# Fitting a minibinder to a strand edge on an acyl dehydratase

The site on this acyl dehydratase from Pseudomonadota posed a mixed chemical problem. A strand edge offered backbone hydrogen bonds amid nonpolar surface, while arginines lay on either side. A binder had to cover the nonpolar patch without leaving nearby polar groups stripped of water and unpaired.

Target sequence: MSETAAILSQPGKLYLDDLQPGQHHVTGTRTLDADAIKAFAAQFDPQPFHLDEEAAATSFFGGLAASGWHTAATTMRLMVDGLPIAGGVIGAGVEMSWPTPTRPGDTLQAHCEILEVRPSRSRPDRGMVTIRTETRNQRDEVVQLMTTKVVVFRRPAGA

Starting minibinder, 81 residues: SRYYVSKLRKIILDLGDNFYLYLFFFPVLYVDKNGDRRYTTFVIFIAIYGDDGETDEEIEALARDIMEDFFDEWLDDYFDN

In silico complex, binder last:
């Protein structure tokens, strides 16, 4: 039995030992409709161009757009579900940009690449993993580009 | 520790379906390469389902542990060049 087959036969959490530079992970999808976009914005980023189609039409966005923070939160949800790192997605340091706005009806999917796996010098139970994530819509446009450092733990002994 | 963390602030975002995003803001005072005092804020984020059983206190302790590890490695890289 190959190591790859053994990993695939045990659904569950990913640990540091499971991750290597060059690996690609593609998540499931989530669709954002106008009501979800407005509900998120009302709570977390209440700009007129995220809340109201008329205001948005004359704005920089040229139409209703999701808050960048909503796209980021959606990406985190996609990553937790599709790259189920043990303990959750725990980041320290992030770079983000939004090359294309997220629009009502967009279906988002994250494409994650493991860039670096760096064992902690002082904490042998963990490492810092650099992940580059492209969040793409149904037209294959990048709505968010993200590079983050994620803490990943080693598998506990006997697991 | 090569730095001092003053008042920690935290925000917990409830994103629905028992999914939470914790944001921890660590204001840090440290001494730079020239010996000057500097002030900055580091952010640790934790995206997690509430099903895992951790308390808010346990998640905060984890964030402090990770911040210390991250900042120590950042300082090492900074002073090595």

All structures and effects on binding described here were computational predictions, not measurements.

At the start, F45 and A47 in the binder's third strand paired with the backbone of target G91 and V89. Binder D17, F19 and Y49 met the target helix carrying R77. The binder's own helix laid I66 and F70 on the target's sheet and turned acidic side chains toward its arginines. Each mutant was made from, and compared with, the best design so far, called the baseline.

## The binder helix and nearby loops

The first mutant, D76→T in the binder helix, was expected to leave affinity about the same. The aspartate had formed a salt bridge with target R121, which threonine only grazed. That ion pair seemed dispensable here, perhaps because water competes well for exposed charges. The baseline stayed as it was.

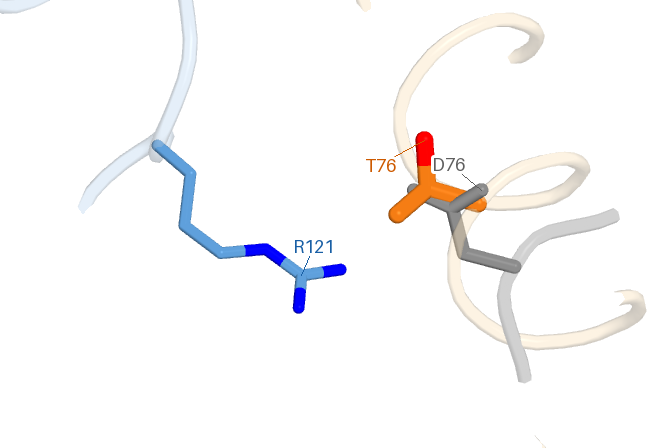
D76→T beside target R121, with the old side chain in gray, the new one in orange and the target in blue. Each close-up shows one of several predicted models, with close polar atoms joined by dashes; a bond that most other predictions lack is treated as absent in the text.

Combining L15→F, D17→G, F19→Y and F70→Y was expected to reduce affinity greatly. In the baseline, binder L15 had rested on target A73, D17 had paired with target R77, F19 had covered target R77 and V80, and F70 had lain against target A92 and M128. The mutant could not be placed reliably on the target. Losing an acid while enlarging its neighbors may have spoiled the fit, but no single substitution could be blamed.

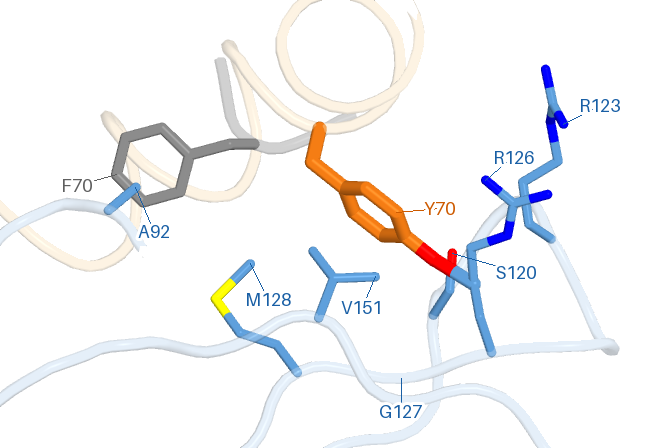
F70→Y with surrounding target residues, including A92, M128 and V151.

E54→R, in a binder loop, was expected to enhance affinity. The glutamate had no lasting partner, whereas arginine lay against target G87 and hydrogen-bonded to its backbone. Binder F19 also gained contact with target M76. Arginine is long and can donate a hydrogen bond to a backbone carbonyl, which a charged glutamate cannot, and this plausibly explained the gain. R54 entered the baseline.

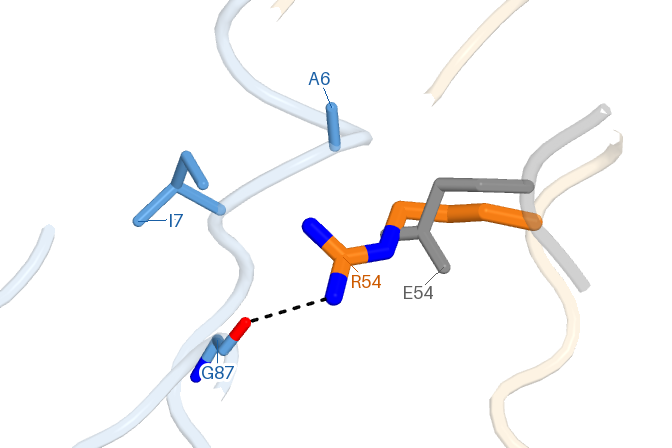
E54→R near target A6, I7 and G87.

Together, T40→E, I66→V, F70→Y and E73→Q were expected to enhance affinity. Binder Y70 kept the ring's contacts with target A92 and M128 and extended them to G93 and K149. The smaller V66 still met target I90 and V151 but no longer F153. Binder Q73 gave up the glutamate's hydrogen bonds to the target's S120–S122 loop, while strand position 40 remained out of contact.

Elsewhere, binder L62 settled against target I90 and the helix's salt bridges rearranged. Broader coverage of the sheet may have outweighed the lost hydrogen bonds, though the contributions could not be separated. All four substitutions were carried forward.

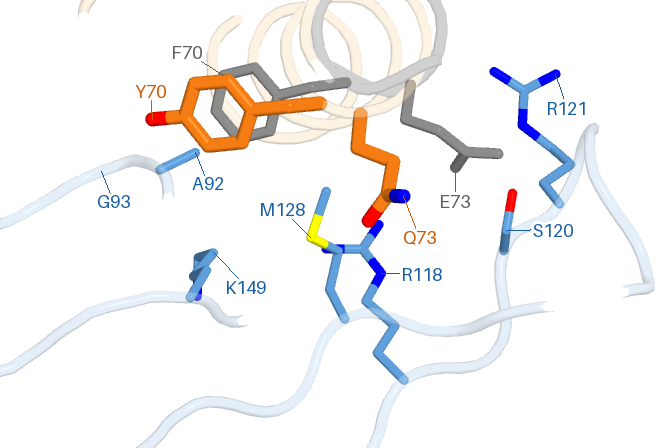
E73→Q and F70→Y with target A92, G93, R118, S120, R121, M128 and K149.

## The paired strand and its flanks

A mutant carrying D14→E, F45→L, A47→L and E58→K was expected to reduce affinity sharply. Binder F45 had nestled among target M76, G91, V94 and T148, and A47 had touched target M76, while D14 and E58 made only glancing contacts. No dependable bound arrangement emerged for the mutant. Leucine might have underfilled the ring's space at 45 or crowded position 47, disturbing the backbone pairing in either case.

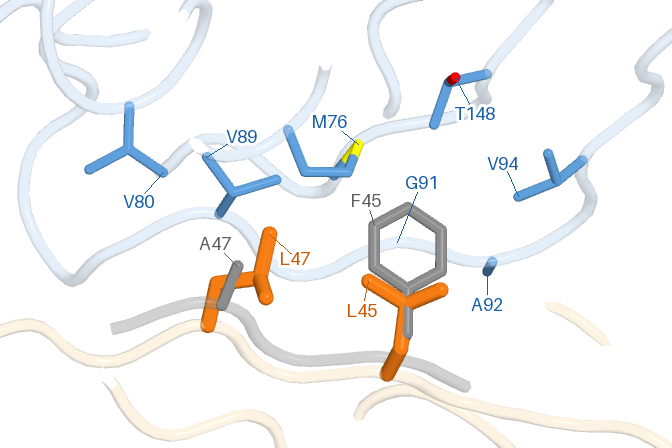
F45→L and A47→L among target residues including M76, V89, G91 and V94.

With Y49→R, V66→I, M67→F and Y70→F, the expected effect was reduced affinity. Binder R49 formed a salt bridge with target D81 but lost the tyrosine's packing against target R77 and V80. Binder F70 no longer reached target G93 or K149, I66 regained target F153, and position 67 stayed off the interface. The new ion pair apparently did not repay the lost aromatic contacts, and the baseline was retained.

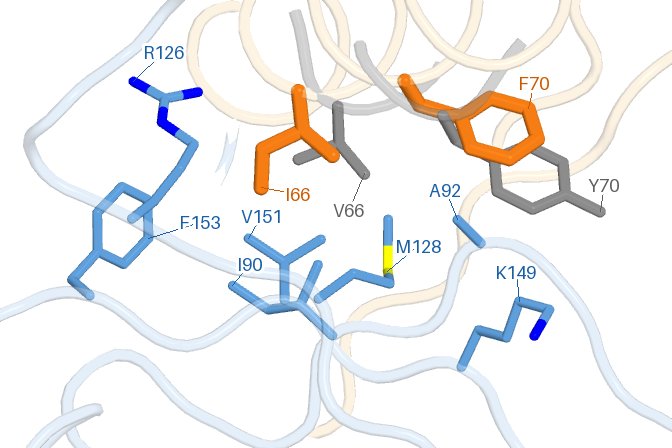
V66→I and Y70→F with target residues including I90, A92, M128, K149 and F153.

The set Y3→F, L8→P, D17→E and D80→N was expected to enhance affinity. Of these binder positions, only 17, in a loop, made steady contact. Aspartate had paired with target R77, and glutamate, longer by a methylene group, bridged both R77 and R30. Binder D69 and D72 also gained salt bridges with target R126 and R121, respectively. Extra reach was a plausible cause, although the other substitutions could have acted through the binder's fold. This mutant became the baseline.

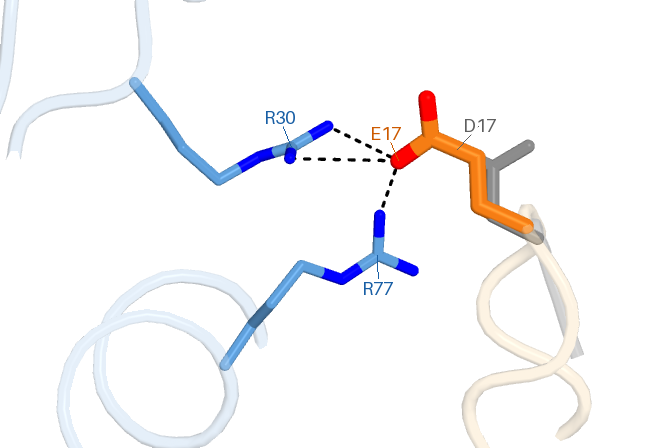
D17→E with target R30 and R77.

L15→D, I48→L, R54→V and D65→E were expected to reduce affinity greatly. Binder D15 traded the leucine's contact with target A73 for a salt bridge to R77, and binder G16 lost its backbone hydrogen bond to that arginine. V54 let go of target G87, and L48 lost a faint contact nearby. E65 preserved the salt bridges to target R123 and R126, which made positions 15 and 54 the likelier sources of harm.

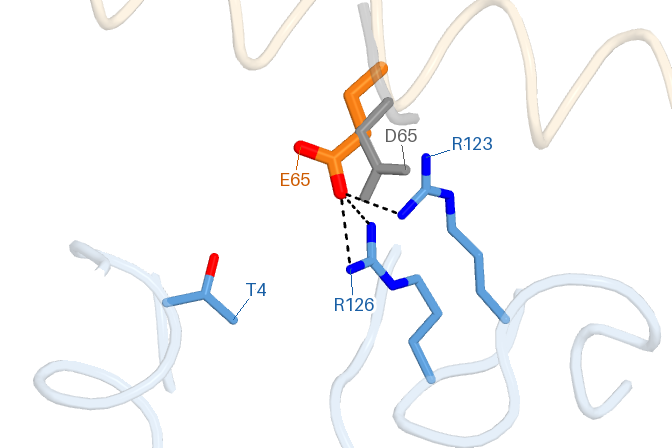
D65→E with target T4, R123 and R126.

Introducing I48→R, Y49→R, R54→L and V66→I was expected to reduce affinity. Binder R49 again paired with target D81, but it also brought a positive charge close to target R77. R48 merely brushed target V80, and L54 could not supply the hydrogen bond to target G87. I66 kept the valine's partners, yet binder L62 lost contact with target I90 and F153. Charge repulsion and looser packing may both have contributed.

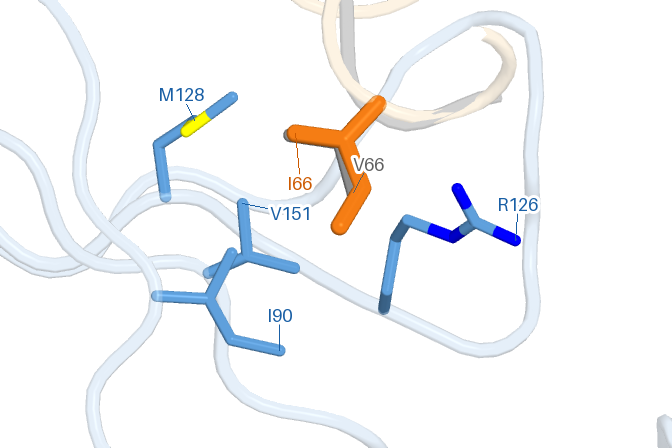
V66→I with target I90, R126, M128 and V151.

D36→E, in the binder's third strand, was expected to have little effect on affinity. Neither acid engaged the target, which fitted the neutral outcome. Packing of binder R54 on target G87 and of binder L62 on target F153 lapsed without evident cost. The substitution was not kept.

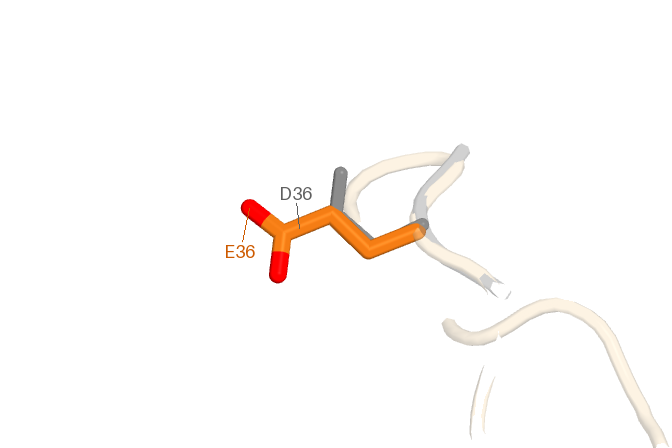
D36→E, with no target residue near enough to be drawn.

## The aromatic contacts and their polar neighbors

The combination Y49→H, E68→I, Y70→Q and D76→S was expected to reduce affinity markedly. Binder H49 kept a hydrogen bond to target D81 but leaned on R77 instead of V80. Q70 touched target M128 and V151, abandoning A92, G93 and K149. I68 and S76 lost the salt bridges to target R123 and R121. Because removing binder D76 alone had been tolerated earlier, reduced aromatic coverage or the combined loss of charge seemed the better explanation.

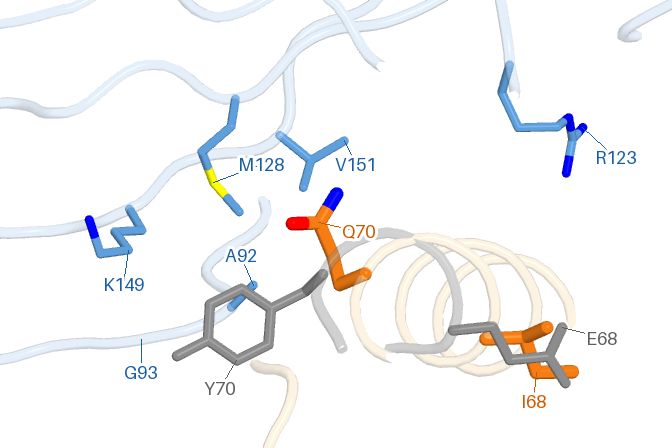
Y70→Q and E68→I with target A92, G93, R123, M128, K149 and V151.

For L13→T, F45→H, R54→K and D65→Q, a large reduction in affinity was expected. Binder T13 still touched target F44. H45 preserved the strand pairing and added a hydrogen bond to the backbone of target G91, but it lost target T148. K54 only skimmed target G87, and Q65 replaced the salt bridges to target R123 and R126 with a hydrogen bond to R126. Burying a polar ring beside methionine and valine may have been costly, on top of the diminished contacts at 54 and 65.

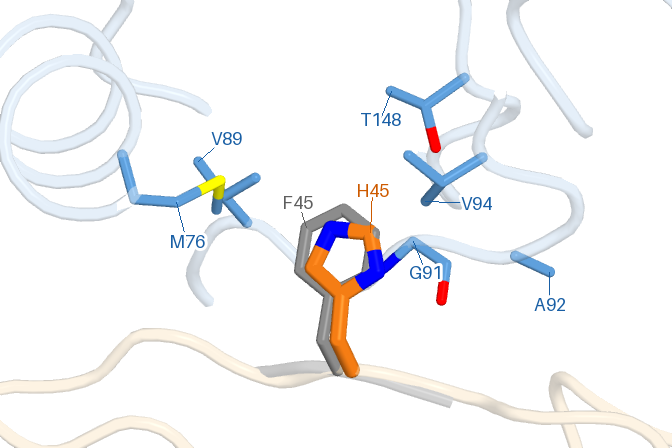
F45→H with target M76, V89, G91, A92, V94 and T148.

L13→N, E17→I, F45→K and E68→L were expected to reduce affinity severely. Binder L13 and F45 had covered nonpolar surface, while E17 and E68 had paired with target arginines. The mutant had no trustworthy placement, so its contacts were unknown. It probably suffered from inverting the pattern, with polar groups facing nonpolar surface and hydrocarbon facing charge.

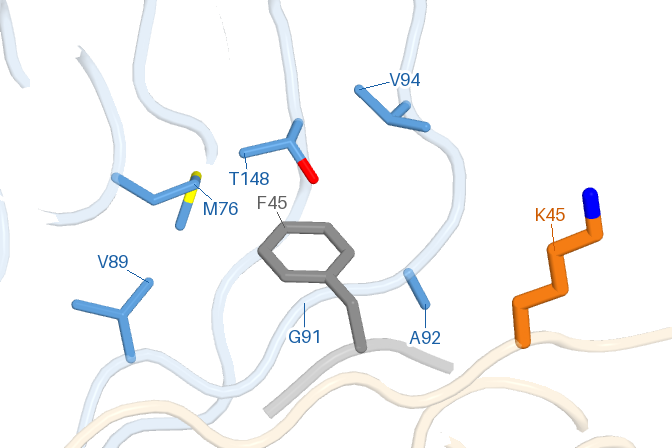
F45→K, laid onto the baseline's pose, with target M76, V89, G91, A92, V94 and T148.

## The arginine rim and the binder's outer positions

Making E17→W, I48→V, D72→L and D76→S was expected to reduce affinity greatly. Binder W17 lay against target R77 but lost the salt bridges to it and to R30, and the backbone of binder L15 and G16 also released that R77. L72 and S76 gave up their ion pairs with target R121, while V48 made no steady contact. A large ring apparently could not compensate for stripping acids from both sides of the interface.

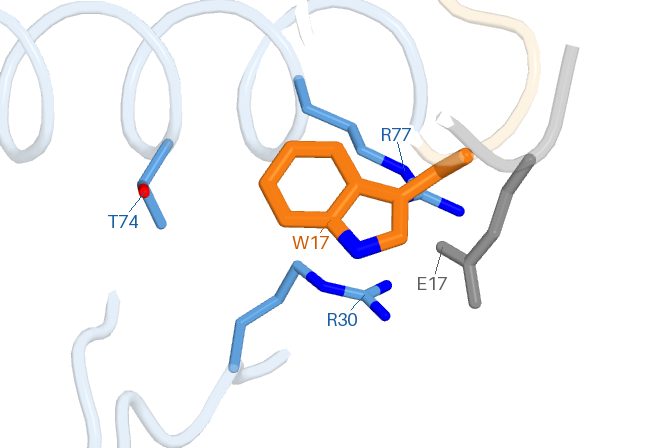
E17→W with target R30, T74 and R77.

The mutant with E17→D, L21→I, F42→R and M67→N was expected to have reduced affinity. The shorter binder D17 held target R77 but not R30. I21, in the second strand, gained contact with target A73 and M76, although binder F19 lost its contact with target M76. Positions 42 and 67 stayed away from the target, so any cost of making them polar was presumably indirect, perhaps through the binder's own packing.

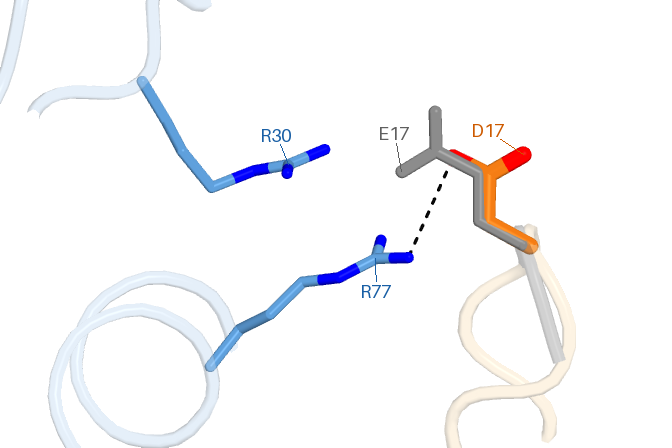
E17→D beside target R30 and R77.

F3→Y, I11→Q, E17→D and E40→T were together expected to reduce affinity sharply. This time binder D17 reached both target R30 and R77, and the other substituted positions had no steady contact before or after. Binder Y70 lost target K149, and contacts around target R123 shifted. These changes did not readily explain so large a drop.

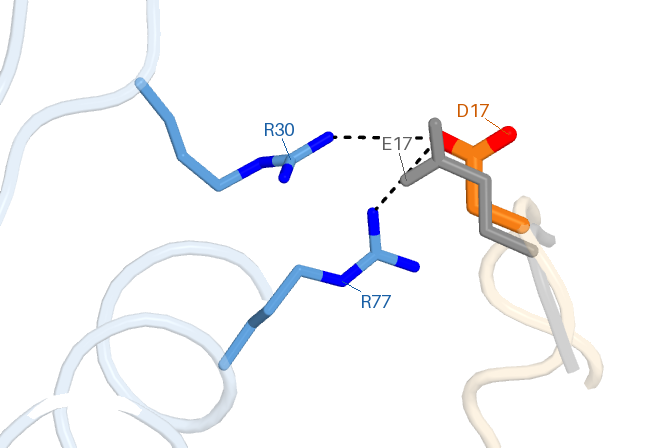
E17→D with the target arginines R30 and R77.

Y39→L, in the third strand, was expected to leave affinity essentially unchanged. Neither side chain had a steady target partner, and the loss of contact between binder L62 and target F153 again seemed harmless. The baseline kept its tyrosine.

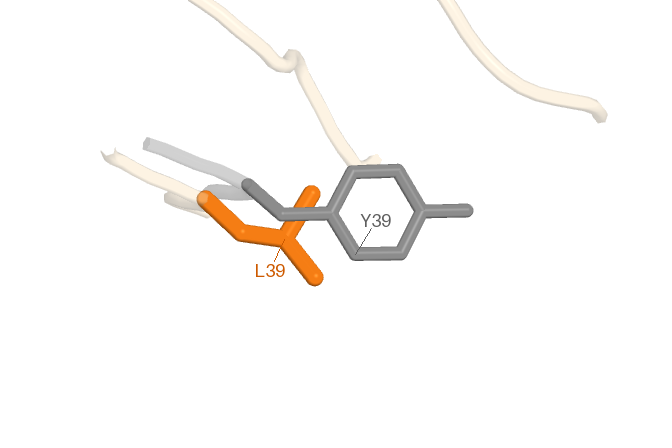
Y39→L, with no target residue within drawing distance.

E17→D, I48→F, D65→S and Q73→L were expected to reduce affinity. Binder D17 paired only with target R77, and S65 offered a hydrogen bond to target R126 in place of salt bridges to R123 and R126. F48 found no partner, while L73 kept the glutamine's contacts with target R118 and M128. Poorer charge pairing on both flanks was the most plausible reading.

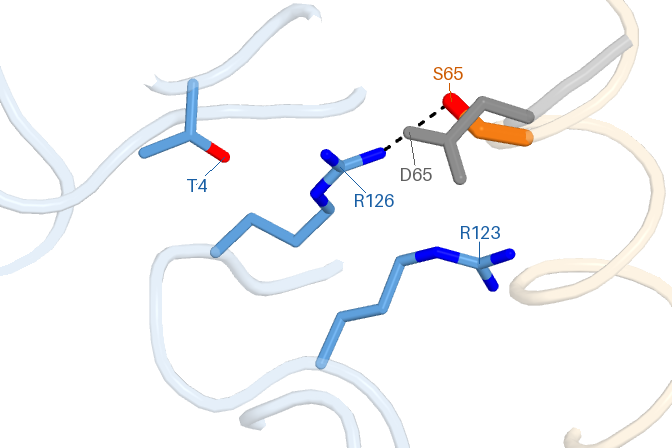
D65→S with target T4, R123 and R126.

## The whole interface

The best design overall was the seventh mutant, carrying Y3→F, L8→P, D17→E, T40→E, E54→R, I66→V, F70→Y, E73→Q and D80→N relative to the start. Its interface was confidently modelled, and its predicted affinity was far better than that of the starting design.

Final sequence: SRFYVSKPRKIILDLGENFYLYLFFFPVLYVDKNGDRRYETFVIFIAIYGDDGRTDEEIEALARDVMEDYFDQWLDDYFNN

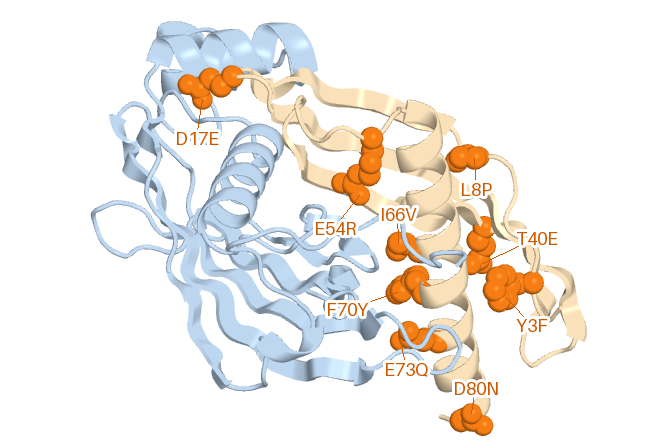
The final complex, with the target in pale blue, the binder in pale orange and side chains that differ from the start as orange spheres.

The predictions favored a binder strand paired with target V89 and G91, with phenylalanine at binder position 45 and a small alanine at 47. Around it they favored nonpolar binder L13, L15, F19 and V66, with tyrosines at 49 and 70 to cover the target's helix and sheet. At the rim, they favored glutamate at binder 17 for target R30 and R77, and an acidic helix face, including D65, E68 and D69, for target R123 and R126. Arginine at binder 54, reaching the backbone of target G87, was the only gain isolated by a single substitution; the other preferences were inferred from grouped changes and modelled contacts.

The predictions disfavored mutants that replaced the phenylalanine at 45, put arginine at 49 beside target R77, took tyrosine from 70 or arginine from 54, or removed several rim acids at once. An added salt bridge did not rescue mutants that had surrendered nonpolar contact to make it.